The target is a cupin domain-containing protein from the Terrabacteria group, possibly a single domain of it.

Target sequence: MKIDFDAIPEERLEHFKDGEGCLVAKRYIDDSVTILNGYLEKGSSIGMHGHIGSTETVYVFKGVGKMICDGVEEPMTAGSVSYCPEGHTHSLVNTGDEPLYFMGVVPKVNGN

Starting nanobody, numbered sequentially along the chain: QVQLVESGGGLVQAGDSLRLSCAASGRTDGIDIMGWFRQAPGKERERVASIDLGDGSTDYADSVKGRFTISRDNAKRTLYLQMNTLKPEDTAVYYCAALLNDYRLYWGQGTQVTVSS

Folding the sequences together gives this model.
Amino acid sequence: MKIDFDAIPEERLEHFKDGEGCLVAKRYIDDSVTILNGYLEKGSSIGMHGHIGSTETVYVFKGVGKMICDGVEEPMTAGSVSYCPEGHTHSLVNTGDEPLYFMGVVPKVNGN
Amino acid sequence: QVQLVESGGGLVQAGDSLRLSCAASGRTDGIDIMGWFRQAPGKERERVASIDLGDGSTDYADSVKGRFTISRDNAKRTLYLQMNTLKPEDTAVYYCAALLNDYRLYWGQGTQVTVSS
Repeated sequence: MKIDFDAIPEERLEHFKDGEGCLVAKRYIDDSVTILNGYLEKGSSIGMHGHIGSTETVYVFKGVGKMICDGVEEPMTAGSVSYCPEGHTHSLVNTGDEPLYFMGVVPKVNGN
Repeated sequence: QVQLVESGGGLVQAGDSLRLSCAASGRTDGIDIMGWFRQAPGKERERVASIDLGDGSTDYADSVKGRFTISRDNAKRTLYLQMNTLKPEDTAVYYCAALLNDYRLYWGQGTQVTVSS
């Protein structure tokens, strides 16, 4: 099914997961998945966090940033994809002067 | 801020049972989910089982369903993994993990389980 993000209210999430600055996002949430479409403002990040019971895939479609994966930095630019399996940690950081636009997909593992 | 200590590992024969324990101390009131992971030599660490401490729901890797049971005592300080009908493929270091409500992930030091044929 198509998700109509135009119908989803925008949220401003300051210091998301103990990160810096602000995440501006629209989130589709059901029993199986969270799908986030949004951006990190200049100087902003999503704090370092881990996954048990879910995983996360991040697709960057505009801007310049990095993903810190278990302490290891990887550049994230348009077209970059980062995958965080269960038992791993990551943090998305805007390192550019413009907003970092991305989509995050957080499925629950095995859906119990 | 959370310390996790596993125990109960050892050398057993295929078909045997073993029970692992994980004692949690420190700031345990913020723990959201706990789980057991395992890592065999040369392989990536994989989830074995998890339990949500809010609603008690459990989840298992397909390879252990029906043989392993995750549980926790009423005081929520000790996590257990009951491992029945053990196979050589279950040989690994088993790690206790805790995910806190601030999304931080903590690990124990691991306990070795070796299953001989």

None of these binders has been made or tested; all structures and effects on binding are computed predictions.

The first step is L99D, and in silico the variant's affinity falls far below that of the starting design. In CDR3 of the binder, L99 rests against the target's G50 and I52; with aspartate there, no reliable bound structure emerges. A glycine and an isoleucine offer a carboxylate little in return for the water it must shed, which probably explains the loss.

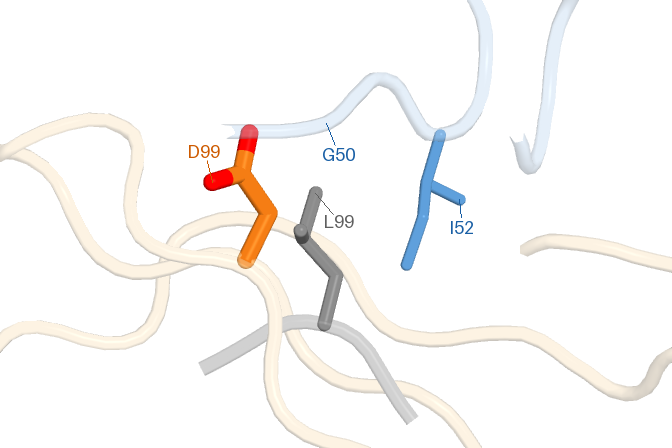
L99D beside target G50 and I52, with the old side chain in gray, the new one in orange and target residues in blue. Dashes in these pictures mark polar contacts in a single prediction; the text follows the consensus of the predictions, so the two can differ.

The I33V+D59T form of the binder is predicted to grip the target about as tightly as the starting design. At CDR1 position 33, the shorter valine still reaches the target's I52. In CDR2, D59 lies against target N110 and N112 and hydrogen bonds to N112, whereas threonine gives up that bond and sits against V109 and N110. This looks like an even trade, and neither edit is kept.

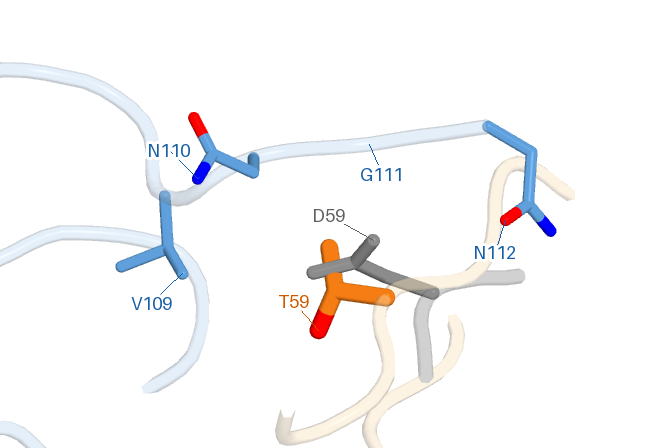
D59T with target V109, N110, G111 and N112.

Next, L99D+L105F makes the binder far worse in predicted binding. The original L105, also in CDR3, fits against target G50, I52, G87 and T89, but the variant cannot be placed with confidence. Since L99D alone already causes a large loss, this step says little about phenylalanine at 105.

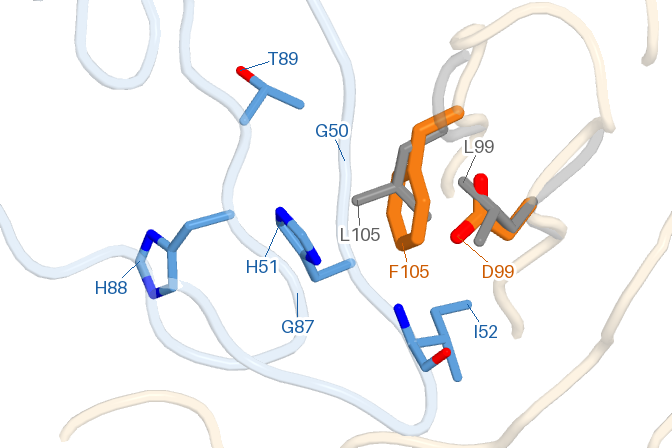
L99D+L105F laid onto the earlier design's pose, near target G50, I52, G87 and T89.

For A97W+L99N, the affinity prediction is sharply down. The binder's A97, in CDR3, only grazes target I52, and the variant has no dependable pose. Tryptophan may crowd that spot, and asparagine puts a polar amide where leucine makes nonpolar contact. Either could be responsible.

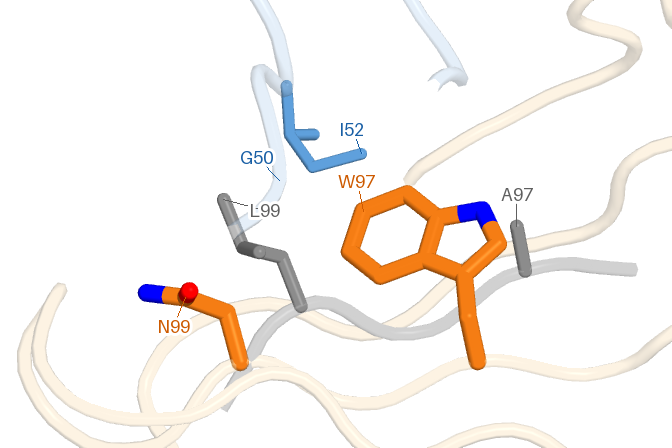
A97W+L99N near target G50 and I52.

It seems from the modelling that the L99M variant binds much less strongly than the starting design. Leucine's contacts with target G50 and I52 give way to an uncertain pose, even though methionine is hydrophobic and similar in size. Polarity therefore cannot be the whole story at 99; the branched shape of leucine probably matters too.

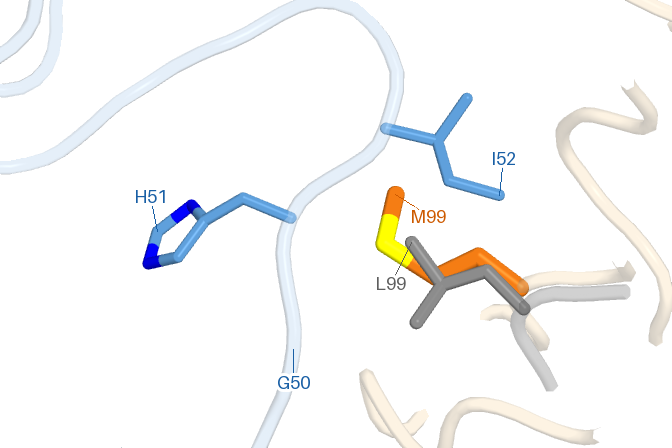
L99M beside target G50, H51 and I52.

Swapped into the starting design, S50T impairs predicted binding. The binder's S50, in CDR2, makes only glancing contact with target I52, and the threonine variant has no well-defined placement. The added methyl group may not fit so close to I52, though the contacts do not establish that.

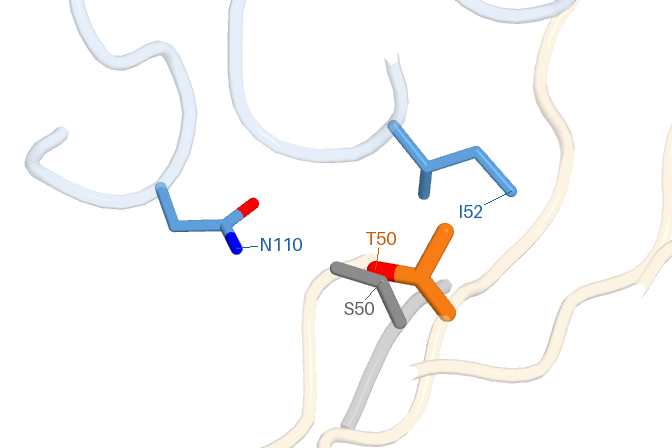
Binder edit S50T near target I52 and N110.

With Y103R+L105V, computed affinity declines steeply relative to the best design so far, which is still the starting one. Y103 in CDR3 leans on target K17 and H49 and makes a backbone-to-backbone hydrogen bond with G50. The variant yields no trustworthy complex. Arginine brings positive charge toward K17, and valine may be too short to fill leucine's place, but this step cannot separate the two.

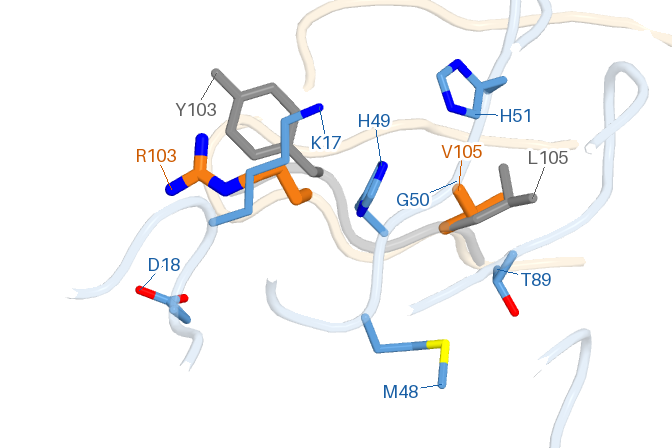
Y103R+L105V laid onto the earlier design's pose, near target K17, H49, G50 and T89.

The D59G+Y103R form is expected to hold the target about as tightly as the best design so far. Glycine at 59 loses the contacts with target N110 and N112 and just brushes G111. R103 sits near the like charge of K17, yet it keeps the backbone pairing with target G50 and adds a hydrogen bond to that residue's backbone, which may compensate. Arginine can thus be accommodated, casting suspicion on L105V in the previous step. Neither edit is carried forward.

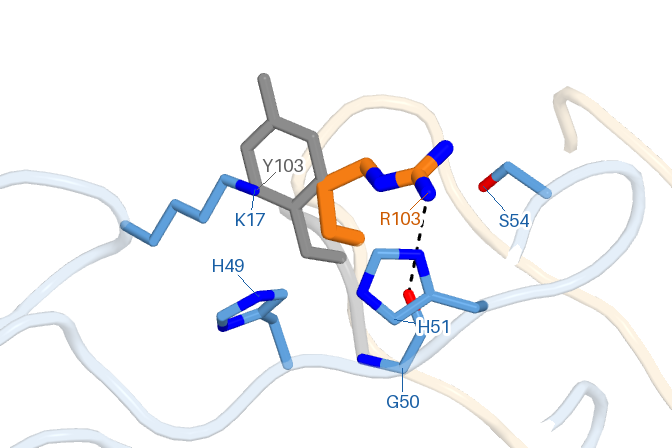
Y103R with target K17, H49, G50, H51 and S54.

On its own, Y103L makes the modelled binding far worse. Tyrosine's contacts with target K17, H49 and G50 are replaced by no convincing pose, although leucine could in principle make the same backbone bond. Tyrosine and arginine both have long reach and a flat, polar end, which may suit this polar patch better than a shorter aliphatic group.

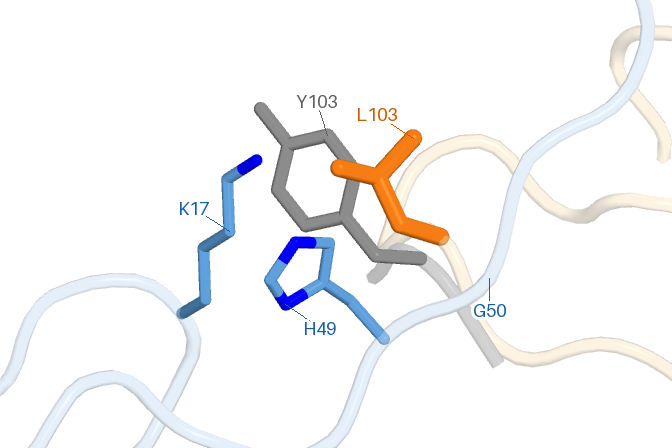
Y103L beside target K17, H49 and G50.

For T58S+L99F, the computed affinity is again well down. T58 in CDR2 has only marginal contact with target N112, whereas L99 sits directly on G50 and I52, and the variant's placement is unresolved. Given the earlier results at 99, the bulky ring is the likelier cause, but T58S is not tried alone.

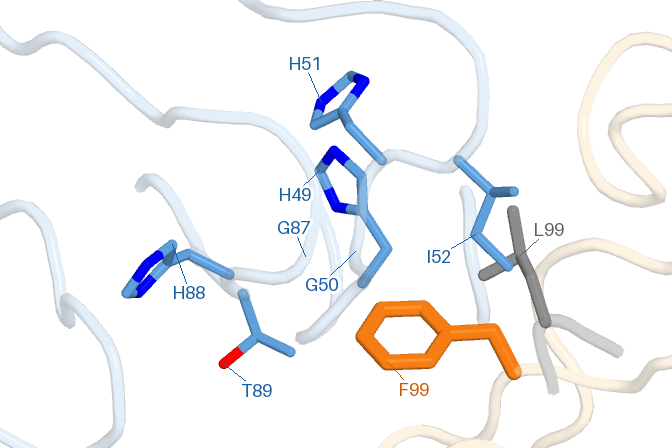
L99F near target G50, H51, I52 and G87.

The D59E+L105V variant appears, in the model, to bind far less strongly than the best design so far. Without a reliable pose, neither the N112 hydrogen bond of binder position 59 nor the packing at 105 can be confirmed. Both variants containing L105V fare badly, while other edits at 59 are tolerated. That suggests leucine's reach toward target G50, I52, G87 and T89 is needed, without ruling out harm from glutamate.

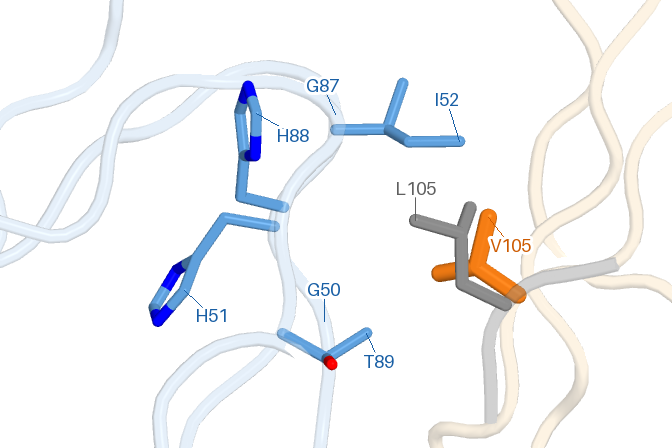
L105V near target G50, I52, G87 and T89.

Introduced together, D52R+G54S boosts predicted binding, and this variant becomes the best design so far. Neither CDR2 position touches the target consistently, before or after, so the contacts do not explain the gain. The pair reverses a charge and replaces a flexible glycine, which could alter the loop's shape or electrostatics. Both edits are carried forward.

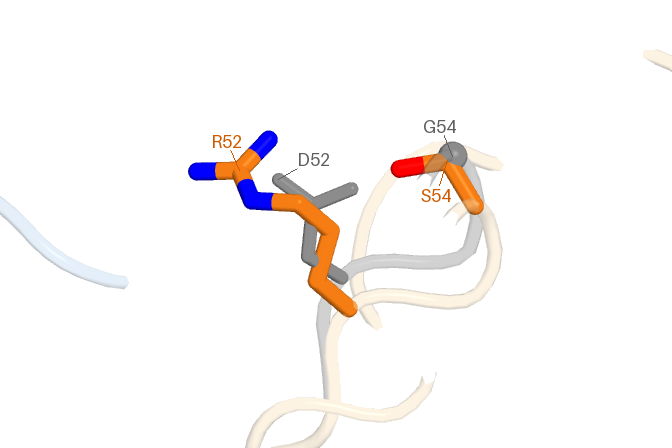
Binder edits D52R+G54S, with no target residue close enough to be drawn.

With S50N added, affinity in silico declines relative to the best design so far. Asparagine packs against target I52, which serine hardly reaches, but the binder's Y103 loses its contact with H49. The larger side chain may nudge the binder out of its seat. Together with S50T, this suggests there is little spare room here, and serine stays.

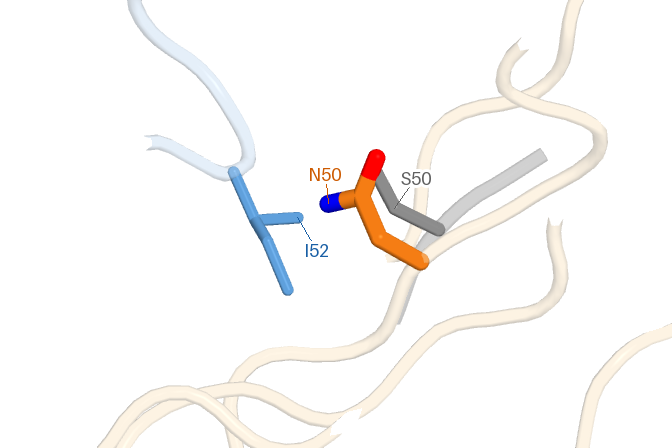
Binder edit S50N beside target I52.

The D102N form is predicted to grip the target more tightly, and it becomes the best design so far. This CDR3 position has no persistent target contact as either aspartate or asparagine, so the effect seems indirect. Elsewhere, the binder's T58 gains a backbone-to-backbone hydrogen bond with target N112, and D59 settles against V109 while coming near the like charge of E86. L99 loses its contact with target G50. Removing a negative charge may shift the pose, but the cause of the gain is uncertain.

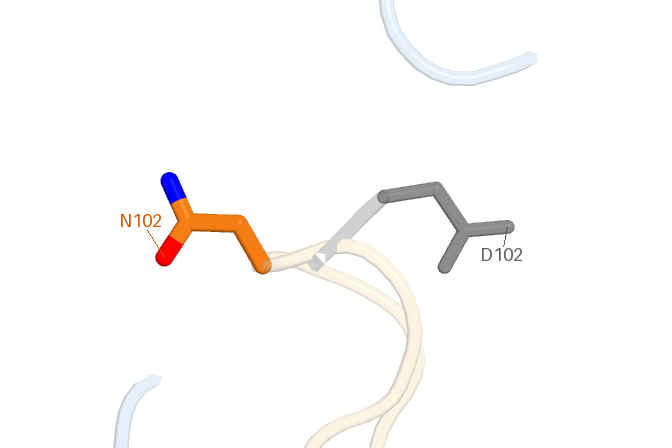
D102N with the old and new binders superimposed and no target residue close enough to be drawn.

Adding I33Q+L53V makes the binder better in predicted binding, and both edits join the best design so far. Glutamine keeps position 33 against target I52 while its amide hydrogen bonds to N110, something isoleucine's side chain cannot do. The binder's S50 and R52 now bond to N110 as well, R52 reaching both its side chain and its backbone, while D59 loses contact with G111. This polar network plausibly explains the gain. CDR2 position 53 makes no lasting contact as leucine or valine, but an indirect contribution cannot be excluded.

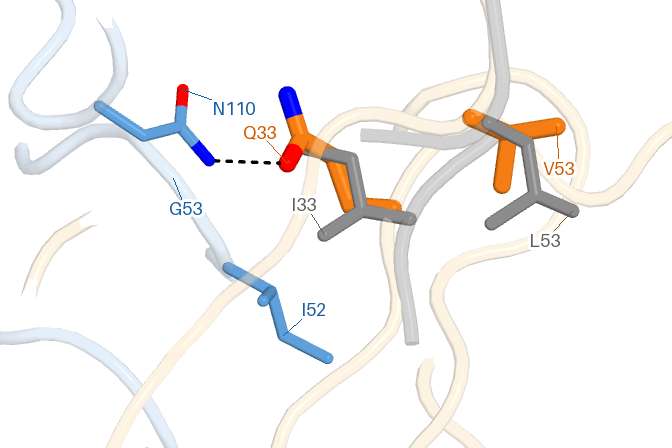
I33Q+L53V with target I52, G53 and N110.

For Y103D+R104K, the affinity prediction is down. In the best design so far, Y103 lies against target K17, D18 and H49 and hydrogen bonds to D18, while its CDR3 neighbor R104 forms a salt bridge with D18. Aspartate gains a salt bridge with K17 and keeps the H49 contact and the G50 backbone bond, but no longer engages D18. Lysine only skims target D18 and M48. The new ion pair apparently does not repay the lost hold on D18, and neither edit is kept.

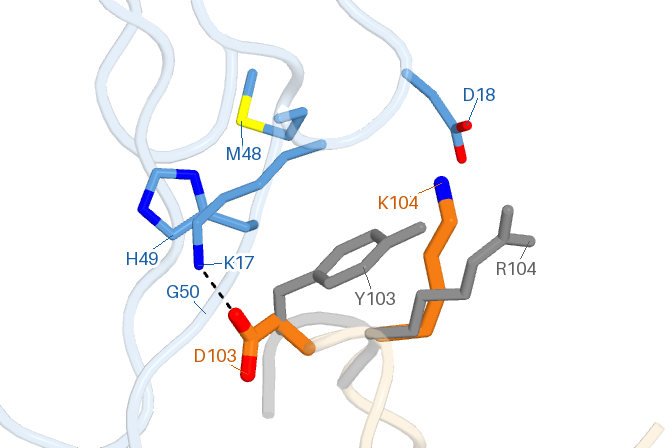
Y103D+R104K with target K17, D18, M48, H49 and G50.

The S57E+Y103D variant seems, by computation, to bind much less strongly than the best design so far. D103 again trades tyrosine's contacts with target D18 for a salt bridge with K17. In CDR2, glutamate lies against target G111 just as serine does, but the binder's R52 loses a hydrogen bond to N110. The added acid may distract that arginine, although the loss cannot be divided between the edits.

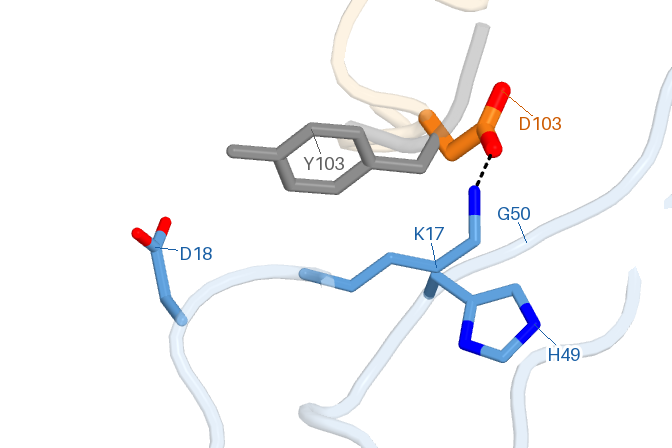
Y103D with target K17, D18, H49 and G50.

The best design overall carries I33Q+D52R+L53V+G54S+D102N. It is predicted to bind far better than the starting nanobody, with a confidently modelled interface.

Final sequence: QVQLVESGGGLVQAGDSLRLSCAASGRTDGIDQMGWFRQAPGKERERVASIRVSDGSTDYADSVKGRFTISRDNAKRTLYLQMNTLKPEDTAVYYCAALLNNYRLYWGQGTQVTVSS

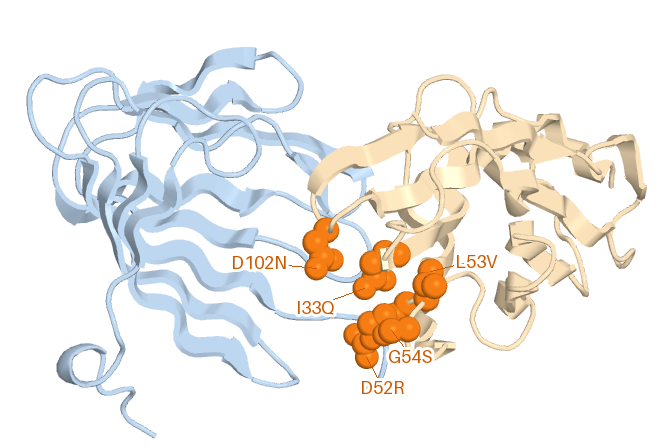
The final complex, with the target in pale blue, the binder in pale orange and side chains that differ from the start as orange spheres.

The predictions favor a closely fitted hydrophobic center around the target's G50 and I52. Keep leucine at binder position 99, where even methionine fares badly, and probably at 105, although that position is only changed in pairs. Keep the small serine at 50. The framework completes this surface, with F37 against target I52, E86 and G87, W107 against G87, and R47 in a salt bridge with E86; these residues are never varied, so their value is inferred from contacts alone.

Around that center, the predictions favor polar partners. Y103 and R104 engage target D18, with the backbone of 103 bonded to target G50. Binder Q33, S50 and R52 hydrogen bond to target N110, while S57 and T58 meet G111. Position 59 looks more forgiving, accepting threonine or glycine in paired edits.

Avoid reshaping 99, enlarging 50, shortening 105, or putting leucine or aspartate at 103, even though aspartate can pair with target K17. Positions just outside the contact surface deserve attention too: D102N and D52R+G54S each remove an acid and improve predicted binding without making a steady target contact when introduced.